Student: The target is a KTSC domain-containing protein: MKLINAEENLTAEVTLNGQLLTVRTLLADGGELTGWNYDYAAEGFDPEYAAEAYAYEITRYERAGYAKV

The starting nanobody is: QVQLVESGGALVQPGGSLRLSCAASGFTSSEITVRWYRQAPGKEREWVAAIIVDVGVTTYEDSVKGRFTISRDDARNTVYLQMNSLKPEDTAVYYCAAYPFPPPPSPNLKPPKPHWGQGTQVTVSS

Modelled complex:
């Protein structure tokens, strides 16, 4: 999922690959401002928890002024 | 003393609708997730839907998406599962479960231990 904050000129990339959640905030030039990942499967969580975390992160960015592209 | 009480299970015809309730008490924090599961006879319990109660973020299993809607009341004491366009394969005992859901992952984050309700029977029969 790619989201854009036009006012701040920032892009968010939130991806879930299996149970690996990756969250990145990118500058206009594509440089990474912040980023992290977490593999819920490696920590013994069920797959529903990873899906819940993915949906939560997308919502958190939307509430911060990002819009899906 | 955390308690979950499901209600609203009934016998309905195919194509009908039903709303289940999960009344929750004894939680010290609104940072919880409530999930609905179901278990049909002879089958394993399967996840249906979830809501992160504090923020209202929802997720659904693919086979119920567009037919089922999970929601919460304003006081965040009750979670609902609205089930529309019911099919015979939706027949099951429906359970709610609740567990802590801290937003950001951390190095010490461990799988939470859920609290379970007793279940409510939904039967969809032609």
């Amino acid at each position: 999922m790619k989201l854009i904050n036009a006012e701040e000129n920032l892009t968010a990339e939130v991806t879930l690959n299996g149970q690996l959640l990756t969250v990145r905030t990118l500058l206009a030039d594509g440089g990474e401002l912040t980023g992290w990942n977490y593999d819920y499967a490696a920590e013994g969580f069920d797959p529903e928890y990873a899906a819940e975390a993915y949906a939560y992160e997308i919502t958190r960015y939307e509430r911060a002024g990002y819009a899906k592209v | 003393q955390v308690q979950l009480v499901e209600s609203g299970g009934a016998l309905v015809q195919p194509g009908g609708s039903l709303r289940l309730s999960c009344a929750a008490s004894g939680f010290t924090s609104s940072e919880i997730t409530v999930r609905w599961y179901r278990q049909a006879p002879g089958k394993e319990r399967e996840w249906v839907a979830a809501i992160i109660v504090d923020v209202g973020v929802t997720t659904y299993e693919d086979s119920v998406k567009g037919r089922f809607t999970i929601s919460r009341d304003d006081a965040r004491n009750t979670v609902y599962l609205q089930m529309n366009s019911l099919k015979p394969e939706d027949t099951a005992v429906y359970y709610c479960a609740a567990y802590p859901f801290p937003p950001p992952p951390s190095p010490n984050l461990k799988p939470p231990k859920p609290h379970w309700g007793q279940g409510t029977q939904v039967t969809v029969s032609s």

How does it sit?

Tutor: It lies along the target's helical stretch from E48 to R63. Numbering each chain sequentially, binder R35 forms salt bridges with target D46 and E52, CDR2 covers target Y56, and CDR3 reaches target Y49, F45, Y38 and W36. All structures and binding outcomes here are computed, not measured.

Student: The first candidate is Y99A/F101L/L109P in CDR3. Y99 contacts target Y49 and E52, F101 meets E52, A53 and Y56, and L109 meets Y38 and F45. What happens?

Tutor: Predicted affinity is far lower, and no reliable pose emerges. Removing two aromatic rings may strip the interface, though the proline could also contribute.

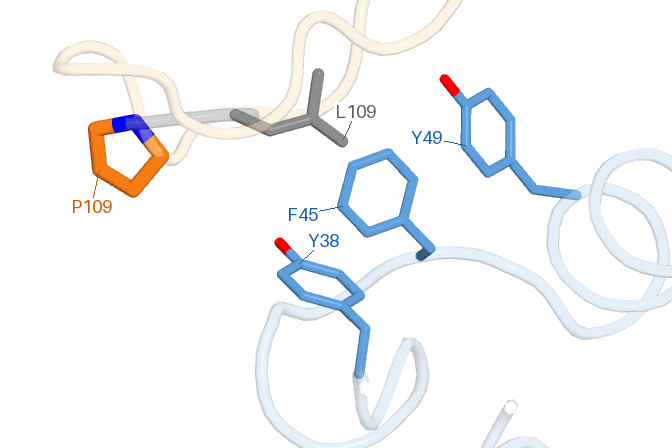
L109P, overlaid on the earlier pose, has the old side chain gray, the new orange, and target Y38, F45 and Y49 blue. Each close-up shows one of several predicted models, with close polar atoms joined by dashes; the text counts only contacts that most of the models share.

Student: What about T33V/V57A? T33 in CDR1 grazes target E52, while V57 in CDR2 rests against target A55, Y56 and T59.

Tutor: Predicted affinity increases, making this the baseline for further substitutions. V33 packs against target E52, A57 keeps only target A55, and binder P104 gains target A53 and Y56. A smaller residue at 57 may let the binder settle closer, but neither substitution is tested alone.

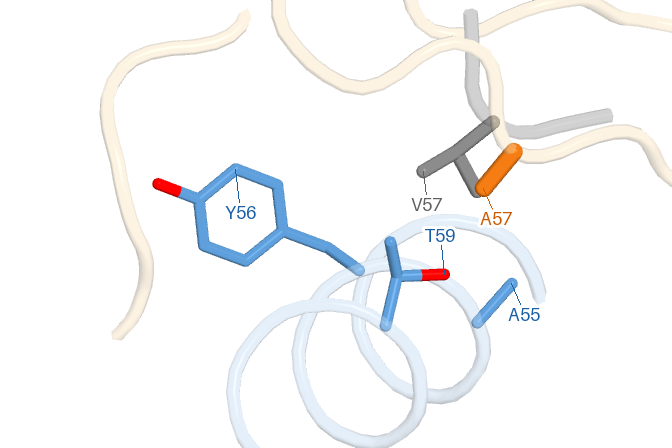
V57A is shown with target A55, Y56 and T59.

Student: And V33H/I52Y? Both old residues touch target E52, and binder I52, in CDR2, also meets Y56.

Tutor: Predicted affinity decreases sharply, leaving no trustworthy pose. The rings are probably too bulky so near the helix.

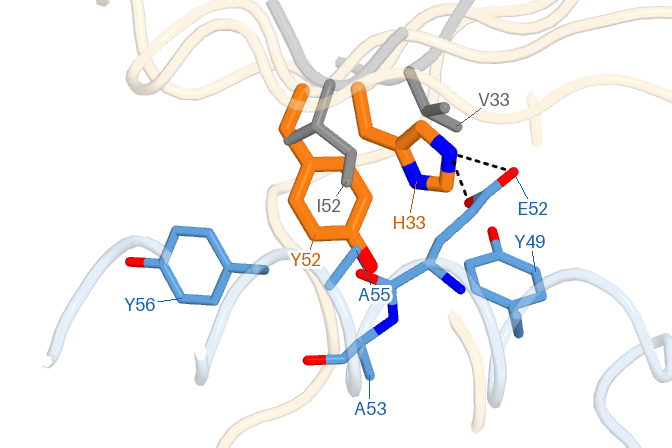
I52Y and V33H appear with target Y49, E52, A53, A55 and Y56.

Student: How does A57N/S106I/L109D fare? A57 touches target A55; in CDR3, S106 skims target Y38 and L109 leans on F45.

Tutor: Predicted affinity is much lower, and the placement is uncertain. Crowding at 57 or a charge beside target F45 could be responsible.

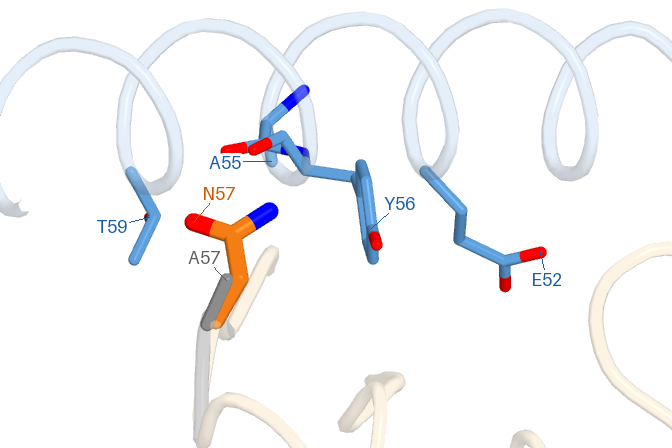
A57N is overlaid on the earlier pose beside target E52, A55, Y56 and T59.

Student: What of V55I/P102I? V55 in CDR2 contacts target Y56 and T59, with a backbone hydrogen bond to R63. P102 in CDR3 hardly reaches target Y49.

Tutor: Predicted affinity is higher, and both substitutions carry forward. I55 adds packing against target R60 and R63, and the I102 backbone hydrogen-bonds to Y49. Isoleucine reaches farther than valine and, unlike proline, has a backbone NH, so both changes plausibly help.

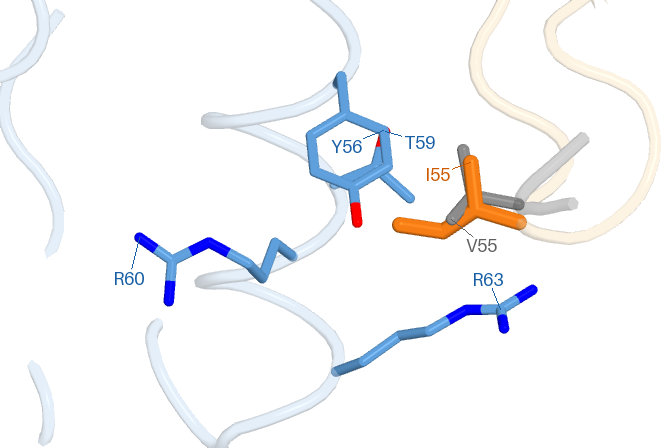
V55I is shown among target Y56, T59, R60 and R63.

Student: Consider A57H/P104F. A57 now touches target A55 and T59, and P104 in CDR3 nestles among target L21, W36, A53 and E57.

Tutor: There is a large decrease in predicted affinity. H57 retains only target A55, and F104 trades the proline's partners for R60. Neither ring seems to fit the old space.

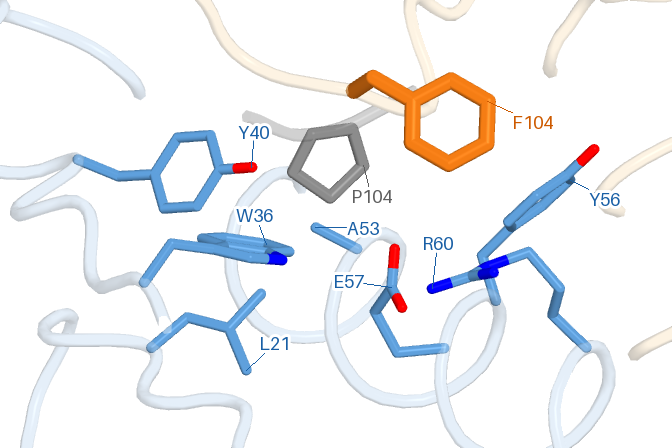
P104F appears with target residues including L21, W36, A53, E57 and R60.

Student: And I55W/K110V? I55 spans target Y56, T59, R60 and R63, while K110 in CDR3 brushes F45.

Tutor: Predicted affinity is about unchanged, so the baseline stays. W55 keeps those partners and hydrogen-bonds to the target Y56 backbone, but packing lost at binder 52, 57 and 59 may offset that.

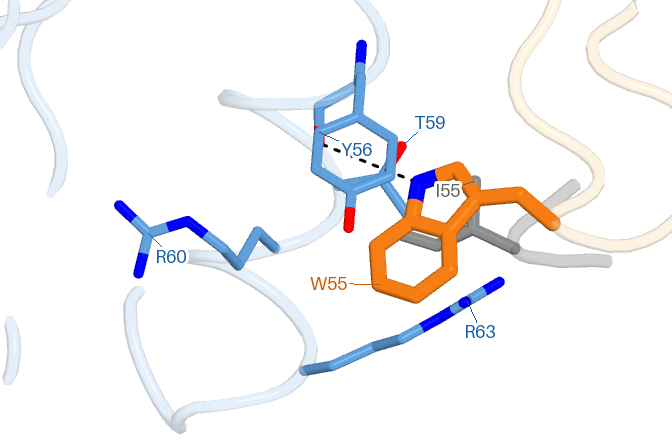
I55W is drawn with target Y56, T59, R60 and R63.

Student: What about E31D/I55V? E31 in CDR1 grazes target Y56, and I55 sits as before.

Tutor: Predicted affinity decreases. D31 has no lasting contact and V55 loses target R60, suggesting that reach matters.

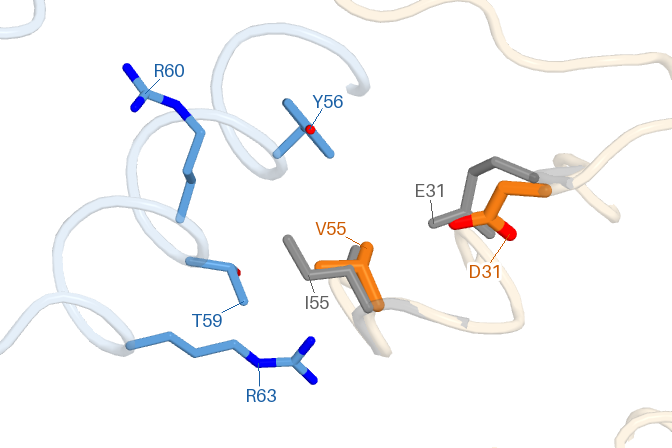
I55V and E31D appear with target Y56, T59, R60 and R63.

Student: Suppose the pair is I55V/P103N, where P103 in CDR3 lies against target Y56?

Tutor: Again, predicted affinity is lower. N103 adds a hydrogen bond to target E57, but V55 loses packing with R60 and R63, and binder P104 loses target L21, A53 and E57. The new bond apparently cannot compensate.

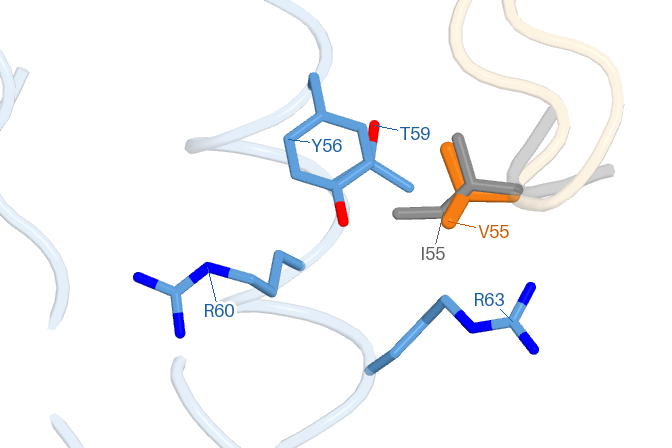
I55V is shown beside target Y56, T59, R60 and R63.

Student: How about A57V/I102P? A57 meets target A55 and T59, and the I102 backbone bonds to Y49.

Tutor: Predicted affinity decreases steeply. Both restored residues only skim those partners. Proline cannot donate a backbone hydrogen bond, and valine may hold CDR2 away from the helix.

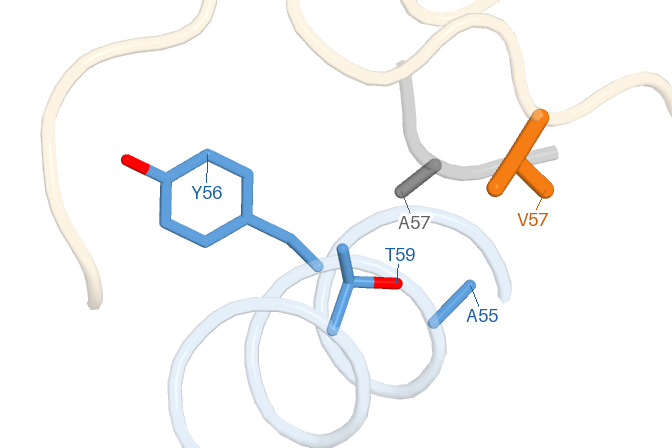
A57V appears with target A55, Y56 and T59.

Student: And I55Y/I102W/S106R? I55 covers its patch from target Y56 to R63, while I102 and S106 bond through their backbones to target Y49 and Y38, respectively.

Tutor: Predicted affinity holds roughly level, and the baseline remains. Both backbone bonds survive, which may explain the tolerance for new side chains. Y55 exchanges packing against target R60 for a hydrogen bond to its backbone.

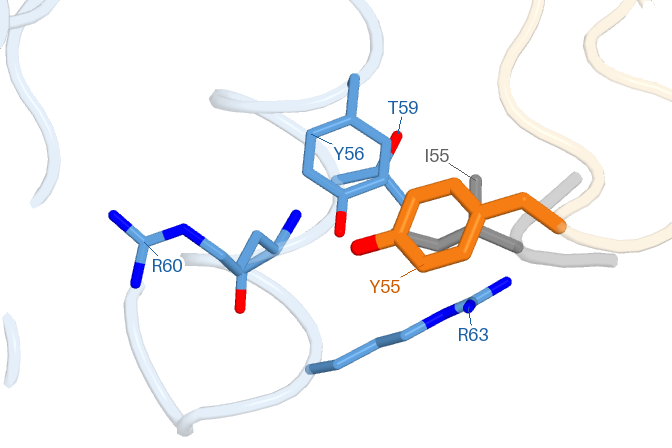
I55Y is drawn among target Y56, T59, R60 and R63.

Student: What does I52W/S106M do? Binder I52 rests on target E52 and Y56, and S106 has that bond to Y38.

Tutor: Predicted affinity is far lower. W52 keeps its partners and bonds to the target E52 backbone, but M106 loses the Y38 bond, and binder V33, I55 and F101 each lose some packing. Tryptophan may wedge its neighbours away.

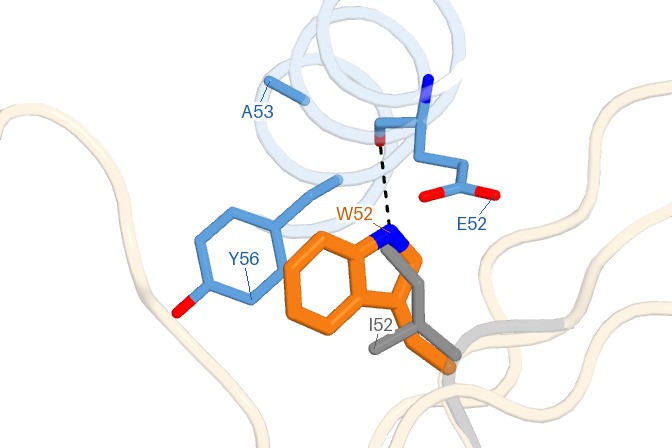
I52W is shown with target E52, A53 and Y56.

Student: Take P104R/S106P/N108G in CDR3. P104 contacts target L21, W36, A53 and E57, S106 bonds to Y38, and N108 has no stable partner.

Tutor: Predicted affinity increases, and this candidate becomes the baseline. R104 lies against target W36 and Y38, while P106 grazes Y38 and G108 grazes E43. The backbones of binder P103 and P105 gain hydrogen bonds to target Y40 and Y38. The loop seems to resettle against the strand, though no single substitution can take the credit.

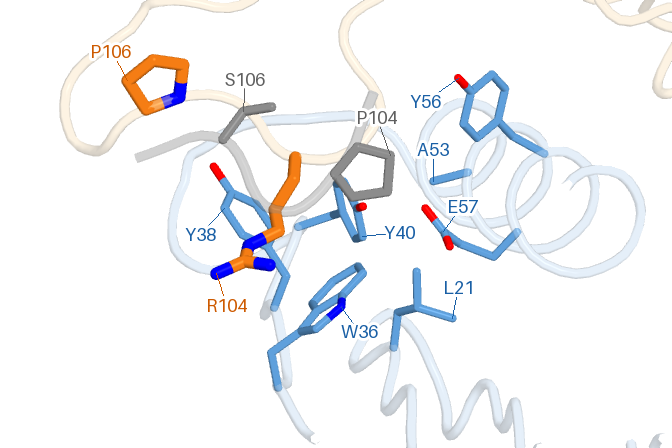
P104R and S106P appear with target residues including W36, Y38 and Y40.

Student: What about P105E/P112Y, also in CDR3? Besides its backbone bond, P105 packs against target Y38 and F45; P112 meets Y49.

Tutor: Predicted affinity is much lower. E105 keeps the backbone bond and F45 contact and hydrogen-bonds to target Y49, but loses Y38 packing. Y112 has no steady partner. These prolines probably shape the loop to suit the aromatic surface.

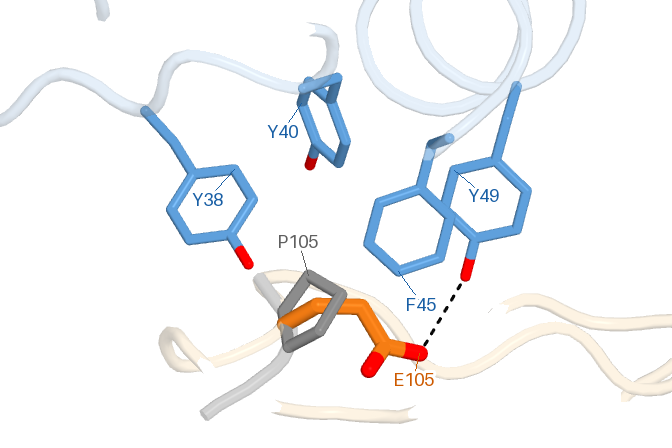
P105E is drawn with target Y38, Y40, F45 and Y49.

Student: And Y99N/P107A/L109I? Y99 packs against target Y49 and hydrogen-bonds to E52; P107 and L109 just brush target E43 and F45, respectively.

Tutor: Predicted affinity changes little, so the baseline stands. All three new residues make only glancing contact. Binder Y37 gains a hydrogen bond to target E48, but R35 loses its bridge to D46, so the contacts do not readily explain the tolerance.

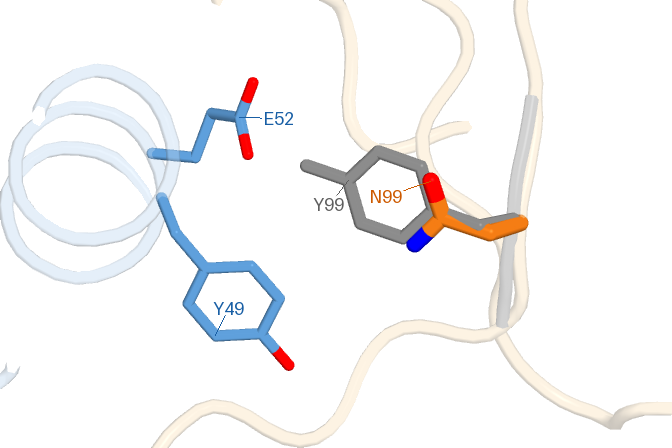
Y99N is shown beside target Y49 and E52.

Student: How does I55V/I102P/R104P fare? I55 holds its helical patch, I102 bonds to target Y49, and R104 covers W36 and Y38.

Tutor: Predicted affinity decreases greatly, with no dependable pose. These reversions probably weaken CDR2 and CDR3 contacts at once.

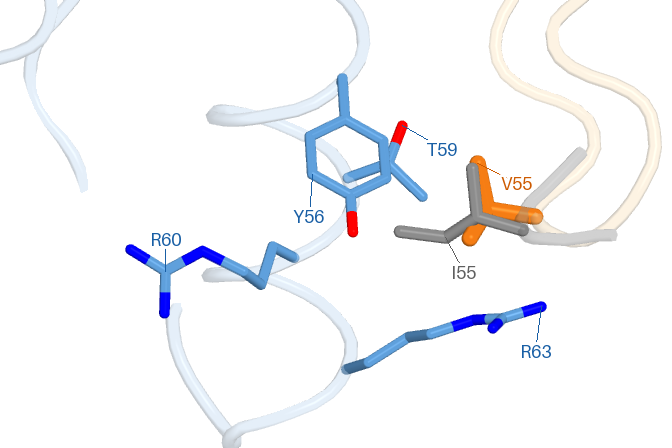
I55V appears with target Y56, T59, R60 and R63.

Student: And I55V/A57V/K110R? I55 sits as before, A57 touches target A55 and T59, and K110 skims F45.

Tutor: Predicted affinity is lower. V57 and R110 keep similar contacts, but V55 retains only its Y56 packing and backbone bond to R63. That reduced coverage of the target is a likely cause.

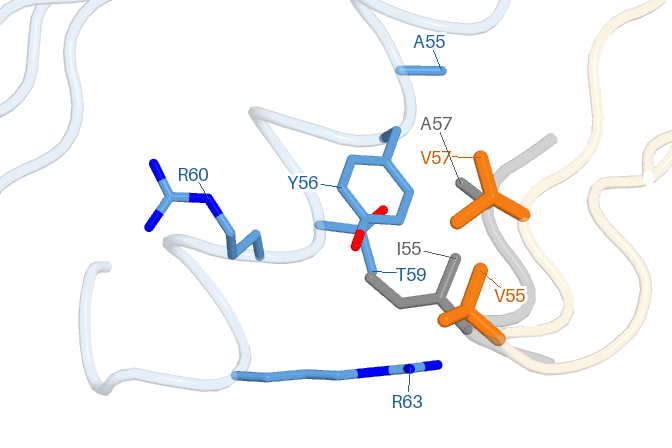
I55V and A57V are drawn with target A55, Y56, T59, R60 and R63.

Student: What of R35H/G108E? R35 in CDR1 bridges to target D46 and E52 and packs against E48; G108 grazes E43.

Tutor: Predicted affinity decreases sharply. H35 still touches target E48 and hydrogen-bonds to E52, but both salt bridges vanish, and E108 finds no steady partner. Histidine, shorter and mostly neutral, probably suits this acidic patch poorly, and the added glutamate may be repelled.

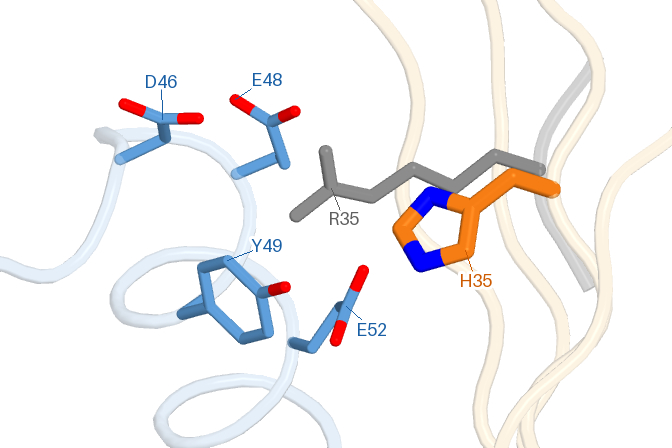
R35H is shown with target D46, E48, Y49 and E52.

Student: Which design comes out best overall?

Tutor: The one carrying T33V/V55I/V57A/P102I/P104R/S106P/N108G. Its predicted affinity is far higher than the starting design's, and its interface is modelled with confidence. The sequence is: QVQLVESGGALVQPGGSLRLSCAASGFTSSEIVVRWYRQAPGKEREWVAAIIVDIGATTYEDSVKGRFTISRDDARNTVYLQMNSLKPEDTAVYYCAAYPFIPRPPPGLKPPKPHWGQGTQVTVSS

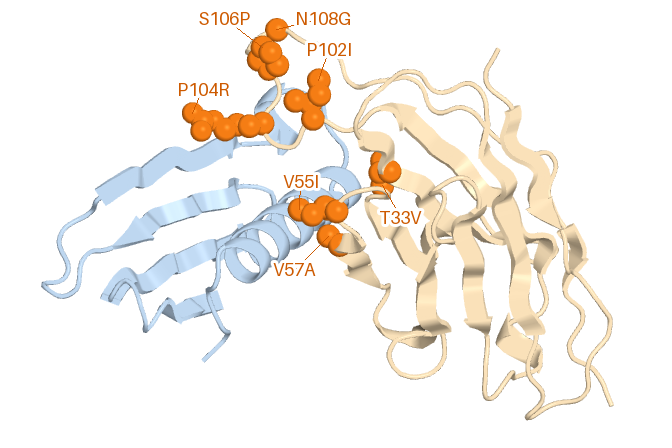
The final complex shows the target in pale blue and the binder in pale orange, with side chains that differ from the start as orange spheres.

Student: So what does this target want from a binder?

Tutor: The substitutions come in groups, so individual preferences are inferences. The predictions favor arginine at binder 35 against target D46 and E52, with binder V33, I52 and F101 packing around target E52. Along the helix, they favor a small alanine at binder 57 and something larger than valine at 55, where isoleucine suffices and aromatics show no clear gain.

In CDR3, they favor a residue with a backbone NH at 102, R104 against target W36 and Y38 in a loop containing P106 and G108, and prolines at 103, 105, 111 and 112 along the target's aromatic surface. Binder 99, 107 and 110 appear more forgiving. The predictions argue against bulky rings at binder 33, 52 and 57, phenylalanine at 104, proline at 102, and losing the positive charge at 35.